A binder for this site on the DUF6924 domain-containing protein from Pseudonocardia faces a mixed surface, where greasy and aromatic side chains lie among charges of both signs. It has to cover the nonpolar parts without stranding polar groups away from water. The structures and outcomes described here come from computation, so they are plausible but untested.

Target sequence: MEFPATRRCPLVRTASDTGEGPWNELLGIITPAVFDVVTEDLFGDWPVDRVVAFALEDGVAERHPLLFVVDERTLTDHGFPVVAADLRDEPGRTLRIAAIQLWSVGTDVPHGAVEFAAYADQAQLQPDRVFRGFG

Starting nanobody sequence: DVQLVESGGGLVQAGGSLGLSCAASGTIINVFKVGWYRQAPGKQREMVATSFSNGLINYADSAKGRFTISRDNAKNTVYLQMNSLKPEDTAVYYCNYDLFDEDGDIDAYWGQGTQVTVSS

Modelled complex:
Amino acid sequence: MEFPATRRCPLVRTASDTGEGPWNELLGIITPAVFDVVTEDLFGDWPVDRVVAFALEDGVAERHPLLFVVDERTLTDHGFPVVAADLRDEPGRTLRIAAIQLWSVGTDVPHGAVEFAAYADQAQLQPDRVFRGFG
Amino acid sequence: DVQLVESGGGLVQAGGSLGLSCAASGTIINVFKVGWYRQAPGKQREMVATSFSNGLINYADSAKGRFTISRDNAKNTVYLQMNSLKPEDTAVYYCNYDLFDEDGDIDAYWGQGTQVTVSS
Repeated sequence: MEFPATRRCPLVRTASDTGEGPWNELLGIITPAVFDVVTEDLFGDWPVDRVVAFALEDGVAERHPLLFVVDERTLTDHGFPVVAADLRDEPGRTLRIAAIQLWSVGTDVPHGAVEFAAYADQAQLQPDRVFRGFG
Repeated sequence: DVQLVESGGGLVQAGGSLGLSCAASGTIINVFKVGWYRQAPGKQREMVATSFSNGLINYADSAKGRFTISRDNAKNTVYLQMNSLKPEDTAVYYCNYDLFDEDGDIDAYWGQGTQVTVSS
């Protein structure tokens, strides 16, 4: 199995038990996108760590600095906290980012304007460890 | 083909105000994001304020409540109003435009920077 090729940073869904309503709501928040949704249903119920490890092993970092993962927590928790994974600077490091902020990390990190660590460090300061903005 | 020119920097006393402008020239179509970033000597560049086409506005914690980003799309100009300035706001301030290109990719454009110095 190969990680699907994408033009922009890939976004994959692992949540298999959540209905399509929350998924469609999330897509409405994050479109237009700085990523491509992987439409192949290849990662159902995979732990986030496994998806990230597979992407790194399959060379996704050669084309993309980031990977996004939508899991059950994303589709059930307040603000749709998407997983962002660093593939470039600290490969395998992850953070949770509220969906309305996905455009921020998805542009500033690939373009070198803000380091992934800045987002991840800020998220660690939050009670729920979700990045919702600097400050 | 897109060029950004910051202006409005200078020396100001602590507690004062300063307004920065960033005029964009060239073809400005399909703006995704505009923003202000700064870099002080010996420090990493940091985001100050960003405004996205979806209506999201982000401020750094150090700027929140004191700085306001705005834009005038008719003039292709983005502004940063800075109030209650502190010596720690001293930095080179850079403006940024992220635009969709004809292929739908996002291209980032940066200005050359304008110096802001806040004296006690």

Numbering runs sequentially along each chain, not by an antibody scheme. Substitutions are always in the binder, and each variant is compared with the current lead, initially the starting nanobody.

Q: After p.Asn54Val, is the nanobody predicted to bind more or less avidly?

A: Much less avidly, it seems. Asn54 in CDR2 rests against target Trp103, and with valine no reliable pose emerges. Valine is greasier, but its branching near the backbone may suit this loop poorly.

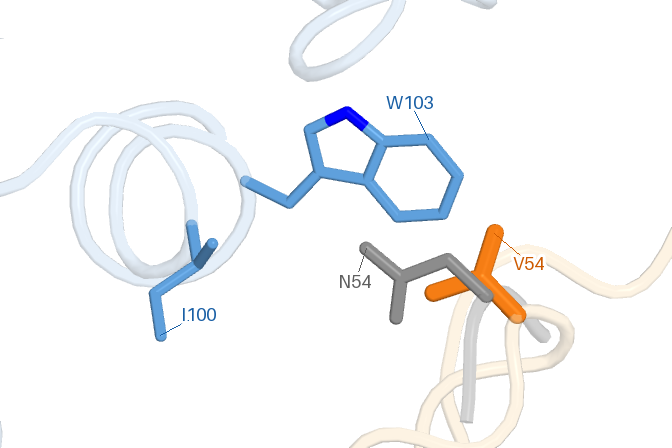
The p.Asn54Val variant is laid onto the earlier pose near target Ile100 and Trp103, with the old side chain gray, the new one orange and target residues blue. In every panel, a dashed line is a polar contact in that particular model; the description keeps to bonds found in a majority of the models.

Q: Which better describes p.Tyr59Val + p.Phe100Asn in the model: a stronger binder or a weaker one?

A: A far weaker one, with no settled position on the target. Tyr59 in CDR2 only grazes target Phe134, and Phe100 in CDR3 has no steady contact. Such sparse contacts do not explain the loss, and neither substitution can be singled out.

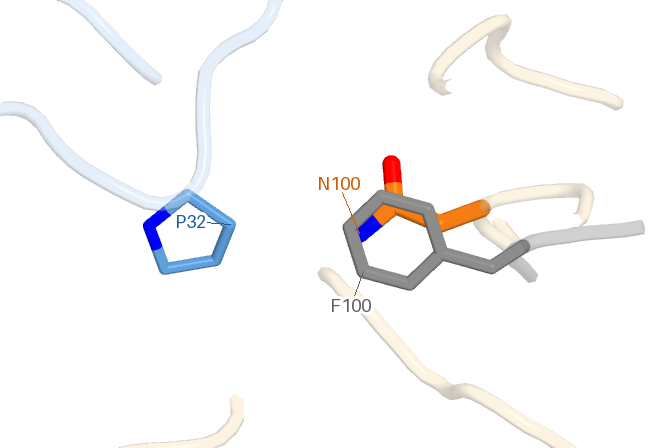
The p.Phe100Asn substitution is laid onto the earlier pose near target Pro32.

Q: What is the verdict on p.Phe52His: a help, a hindrance, or neither for predicted binding?

A: Neither, really. Histidine lies against target Trp103 and Ser104 just as the CDR2 phenylalanine does, suggesting that a more polar ring can do this job. Small gains elsewhere, at target Val114 and Gly135, do not displace the current lead.

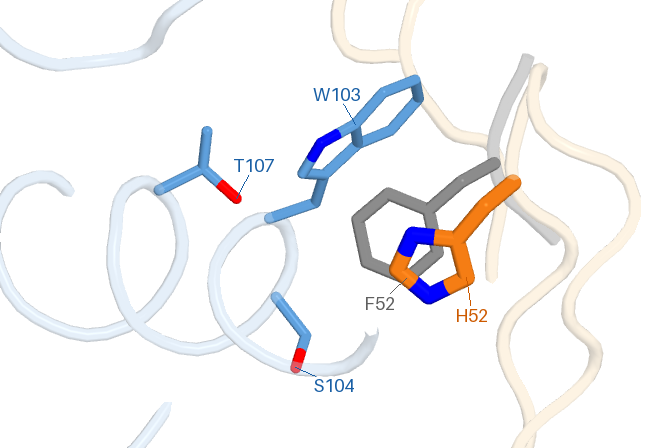
The p.Phe52His substitution is shown with target Trp103, Ser104 and Thr107.

Q: With p.Leu56Tyr, should we expect more or less avid binding?

A: Far less avid, it seems. Leu56 in CDR2 sits against target Gln101, whereas the tyrosine variant cannot be placed with confidence. The ring's bulk or its hydroxyl could be responsible.

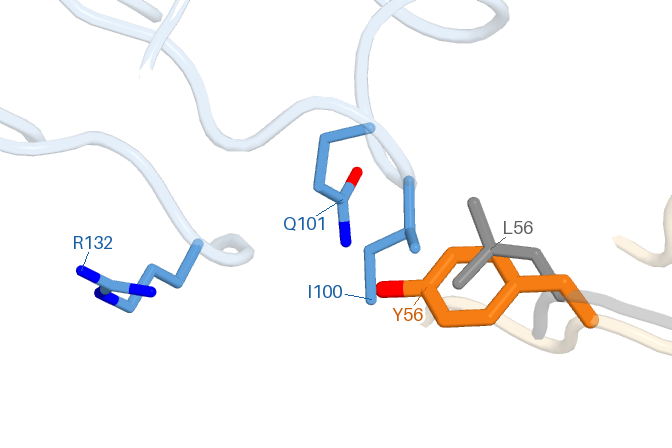
The p.Leu56Tyr variant is laid onto the earlier pose near target Ile100, Gln101 and Arg132.

Q: Is p.Phe32Gln + p.Asp103Tyr modelled as a stronger binder or a weaker one?

A: A much weaker one, lacking a dependable pose. Phe32 in CDR1 covers target Val34, Trp103 and Thr107, a patch that polar glutamine would probably cover poorly. Binder Asp103 in CDR3 hydrogen-bonds to target Arg7 through its backbone, but changing its side chain may also contribute.

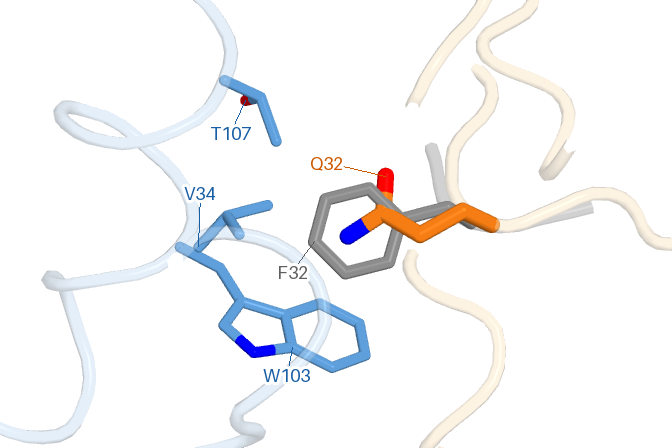
The p.Phe32Gln substitution is shown with target Val34, Trp103 and Thr107.

Q: Does p.Ile106Leu help, hinder, or do neither for predicted binding?

A: Neither. Ile106 in CDR3 leans on target His111 and forms a backbone hydrogen bond to it, while leucine merely brushes target Ala33, Val34 and Thr107. A new hydrogen bond from binder Asp61 to the backbone of target Gly135 may compensate. The current lead stays.

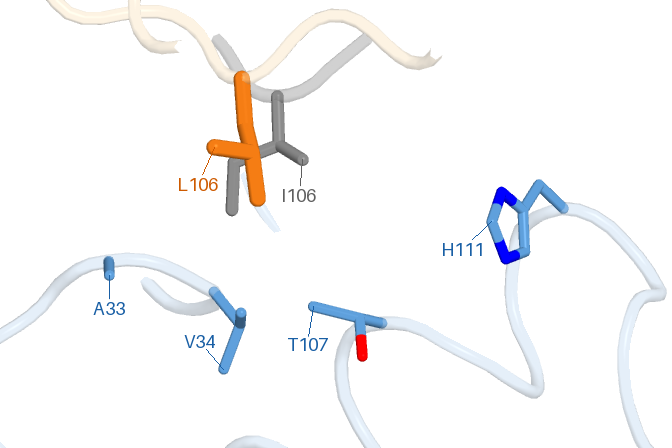
The p.Ile106Leu substitution is shown with target Ala33, Val34, Thr107 and His111.

Q: After p.Leu56Thr, is the modelled binding more or less avid?

A: Apparently neither; it looks unchanged. Leucine's packing against target Gln101 gives way to a light touch on target Ile100 and Gln101, while binder Lys64 reaches target Gly135. Leucine seems to contribute little here, and the current lead stays.

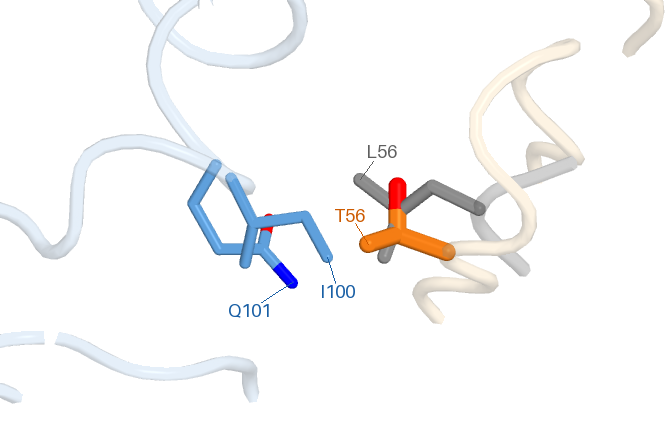
The p.Leu56Thr substitution is shown with target Ile100 and Gln101.

Q: Would p.Asn58Ser + p.Asp105Arg be expected to make a stronger binder or a weaker one?

A: A far weaker one, for which no convincing complex forms. Asn58 in CDR2 hydrogen-bonds to target Gln101, and Asp105 in CDR3 forms a salt bridge with target Arg7. Serine may be too short, and arginine would face a like charge; either or both could matter.

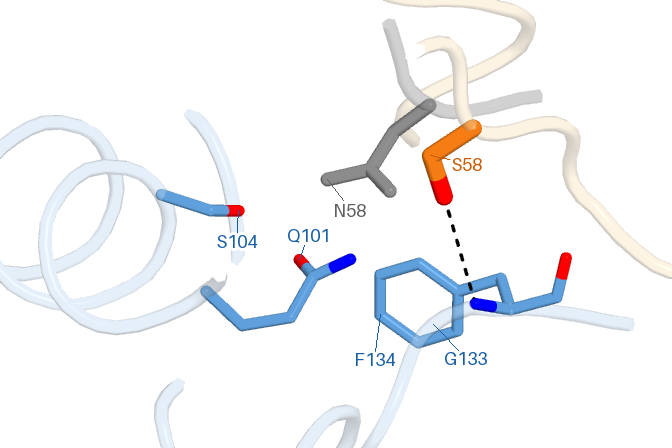
The p.Asn58Ser substitution is shown with target Gln101, Ser104, Gly133 and Phe134.

Q: How does the model judge p.Asn54Trp + p.Ala108Thr: a help, a hindrance, or neither?

A: A major hindrance, leaving the pose uncertain. Binder Asn54 meets target Trp103, and Ala108 in CDR3 fits against target His111. Both replacements are larger, so crowding is plausible, though its source is unresolved.

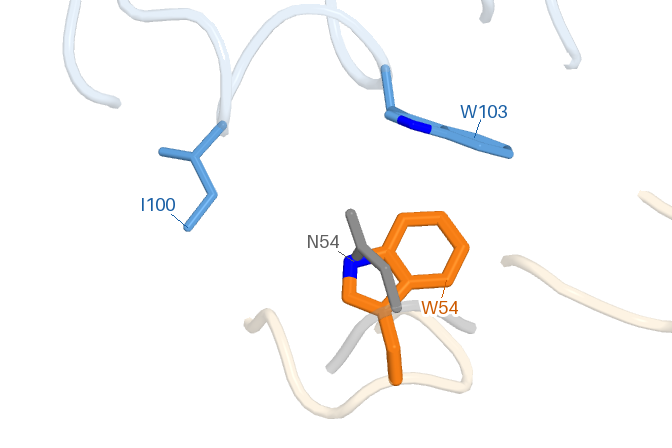
The p.Asn54Trp substitution is shown with target Ile100 and Trp103.

Q: After p.Phe52Leu, is the nanobody expected to bind more or less avidly?

A: Much less avidly, it seems. The phenylalanine packs against target Trp103 and Ser104, but leucine yields no trustworthy pose. Since histidine is tolerated, a flat ring probably matters more here than greasiness.

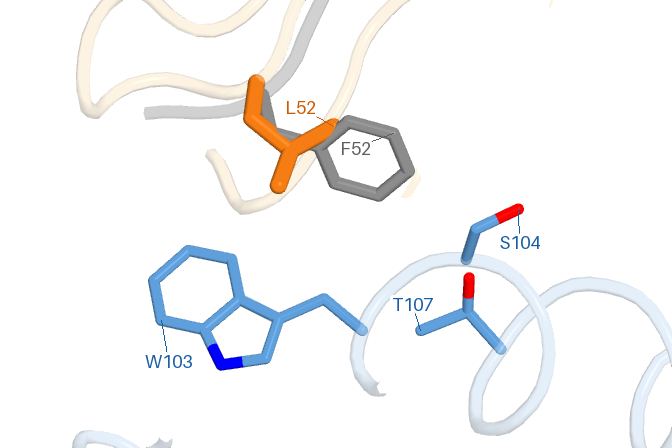
The p.Phe52Leu variant is laid onto the earlier pose near target Trp103, Ser104 and Thr107.

Q: Which better describes p.Asp105Asn in the prediction: a stronger binder or a weaker one?

A: Neither; it binds equivalently. The salt bridge to target Arg7 becomes a hydrogen bond, and binder Ile106 adds contact with target Ala33. A neutral polar partner appears sufficient for that arginine. The current lead stays.

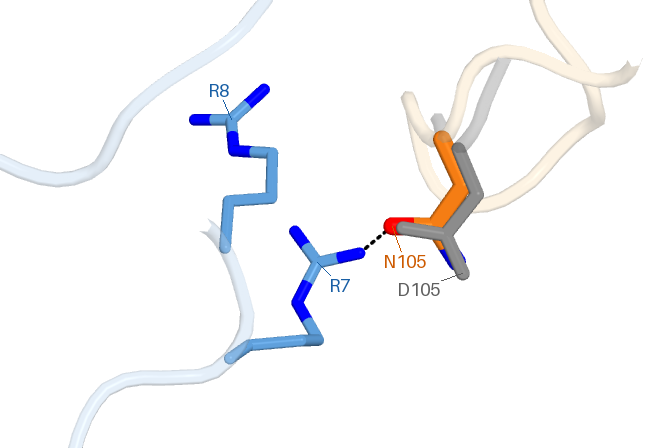
The p.Asp105Asn substitution is shown with target Arg7 and Arg8.

Q: What is the verdict on p.Tyr59Glu + p.Asp98Phe: a help, a hindrance, or neither for predicted binding?

A: A help, and both substitutions are carried into the new lead. Asp98 in CDR3 sits near the like charge of target Asp108, whereas Phe98 packs against target Thr107 and His111. Binder Glu59 gives up tyrosine's faint touch on target Phe134. Elsewhere, binder Tyr37 gains target Val114, and binder Asp61 gains target Phe134. Trading repulsion for packing is an attractive explanation, but neither substitution is tested alone.

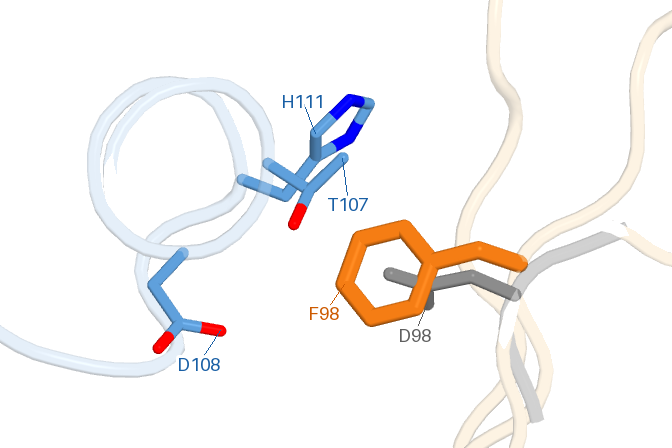
The p.Asp98Phe substitution is shown with target Thr107, Asp108 and His111.

Q: With p.Asn58Tyr + p.Ala108Ser, is the computed binding more or less avid?

A: Far less avid, it seems, and the binder has no clear placement. Binder Asn58 hydrogen-bonds to target Gln101, and binder Ala108 packs against target His111. Tyrosine may not reproduce the amide's geometry, and serine puts a hydroxyl into a packing contact. The pair leaves their separate effects unknown.

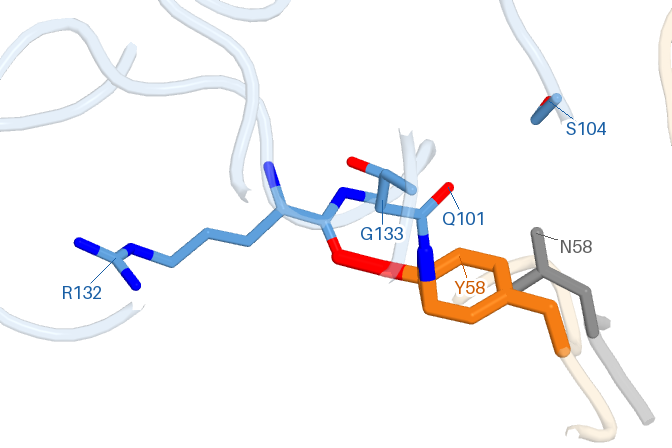
The p.Asn58Tyr substitution is shown with target Gln101, Ser104, Arg132 and Gly133.

Q: Is p.Leu56Phe modelled as a stronger binder or a weaker one?

A: A much stronger one, which becomes the current lead. In the preceding lead, Leu56 has no steady contact. Phenylalanine lightly touches target Ile100 and Gln101, and binder Asn58 gains a hydrogen bond to target Ser104. These modest changes do not fully explain so large a gain. The contrast with tyrosine may reflect its hydroxyl, although that variant also lacks the substitutions at binder positions 59 and 98.

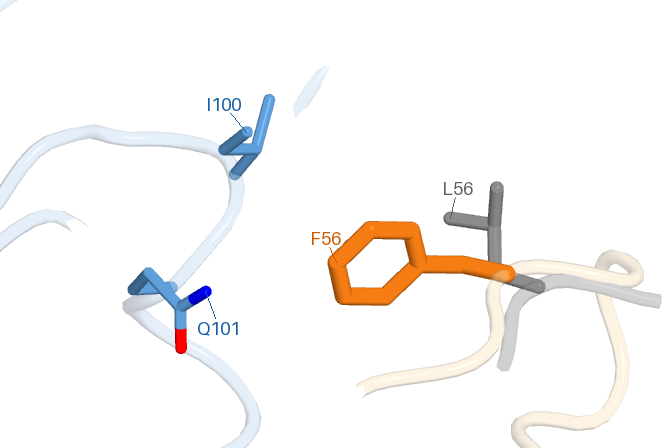
The p.Leu56Phe substitution is shown with target Ile100 and Gln101.

Q: Does p.Ile106Glu help, hinder, or do neither for predicted binding?

A: It helps, and is carried forward. Binder Ile106 packs against target Val34 and His111, with a backbone hydrogen bond to the latter. Glutamate forms a salt bridge with target Arg8 and also hydrogen-bonds to His111. Binder Phe32, Lys33 and Phe98 gain packing on target Ala33, Thr107 and Val34, respectively. The charge pair probably adds something that neither isoleucine nor leucine can offer.

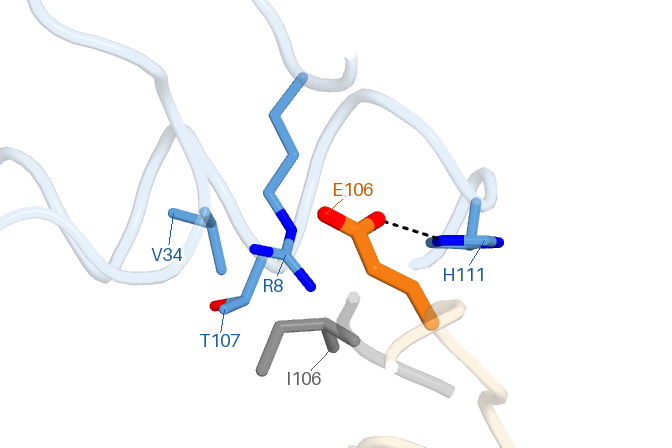
The p.Ile106Glu substitution is shown with target Arg8, Val34, Thr107 and His111.

The best design overall carries p.Leu56Phe + p.Tyr59Glu + p.Asp98Phe + p.Ile106Glu. It has a confidently modelled interface and is predicted to bind far better than the starting nanobody.

Final nanobody sequence: DVQLVESGGGLVQAGGSLGLSCAASGTIINVFKVGWYRQAPGKQREMVATSFSNGFINEADSAKGRFTISRDNAKNTVYLQMNSLKPEDTAVYYCNYFLFDEDGDEDAYWGQGTQVTVSS

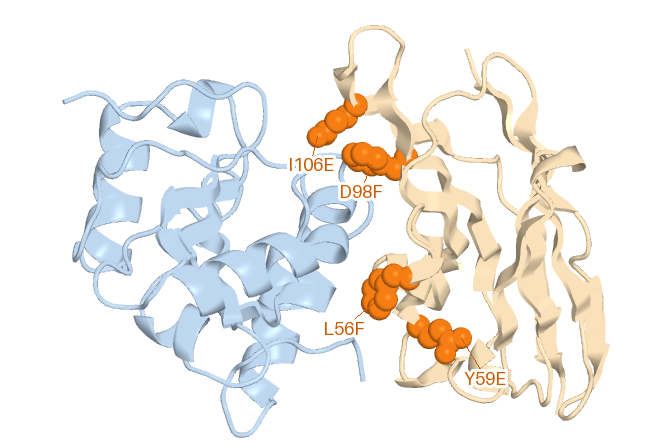
The final complex shows the target in pale blue and the binder in pale orange, with side chains that differ from the start as orange spheres.

For this target, the predictions favor rings over the nonpolar surface. Binder Phe32 and Phe98 cover the patch around target Val34 and Thr107, phenylalanine or histidine at binder position 52 meets target Trp103, and binder Phe56 rests on target Ile100. The framework adds packing through Tyr37, Met47 and Trp110, against target Ala113, Val114 and Phe134.

They also favor matched polar partners: binder Glu106 for target Arg8, aspartate or asparagine at binder position 105 for target Arg7, and binder Lys33 and Tyr37 for target Asp108. Binder Asn54, Asn58 and Ala108 look worth keeping, although the evidence for the last two comes only from paired substitutions.

The predictions argue against valine at binder position 54, leucine at 52 and tyrosine at 56. More tentatively, they discourage an acid close to target Asp108 or a base facing target Arg7.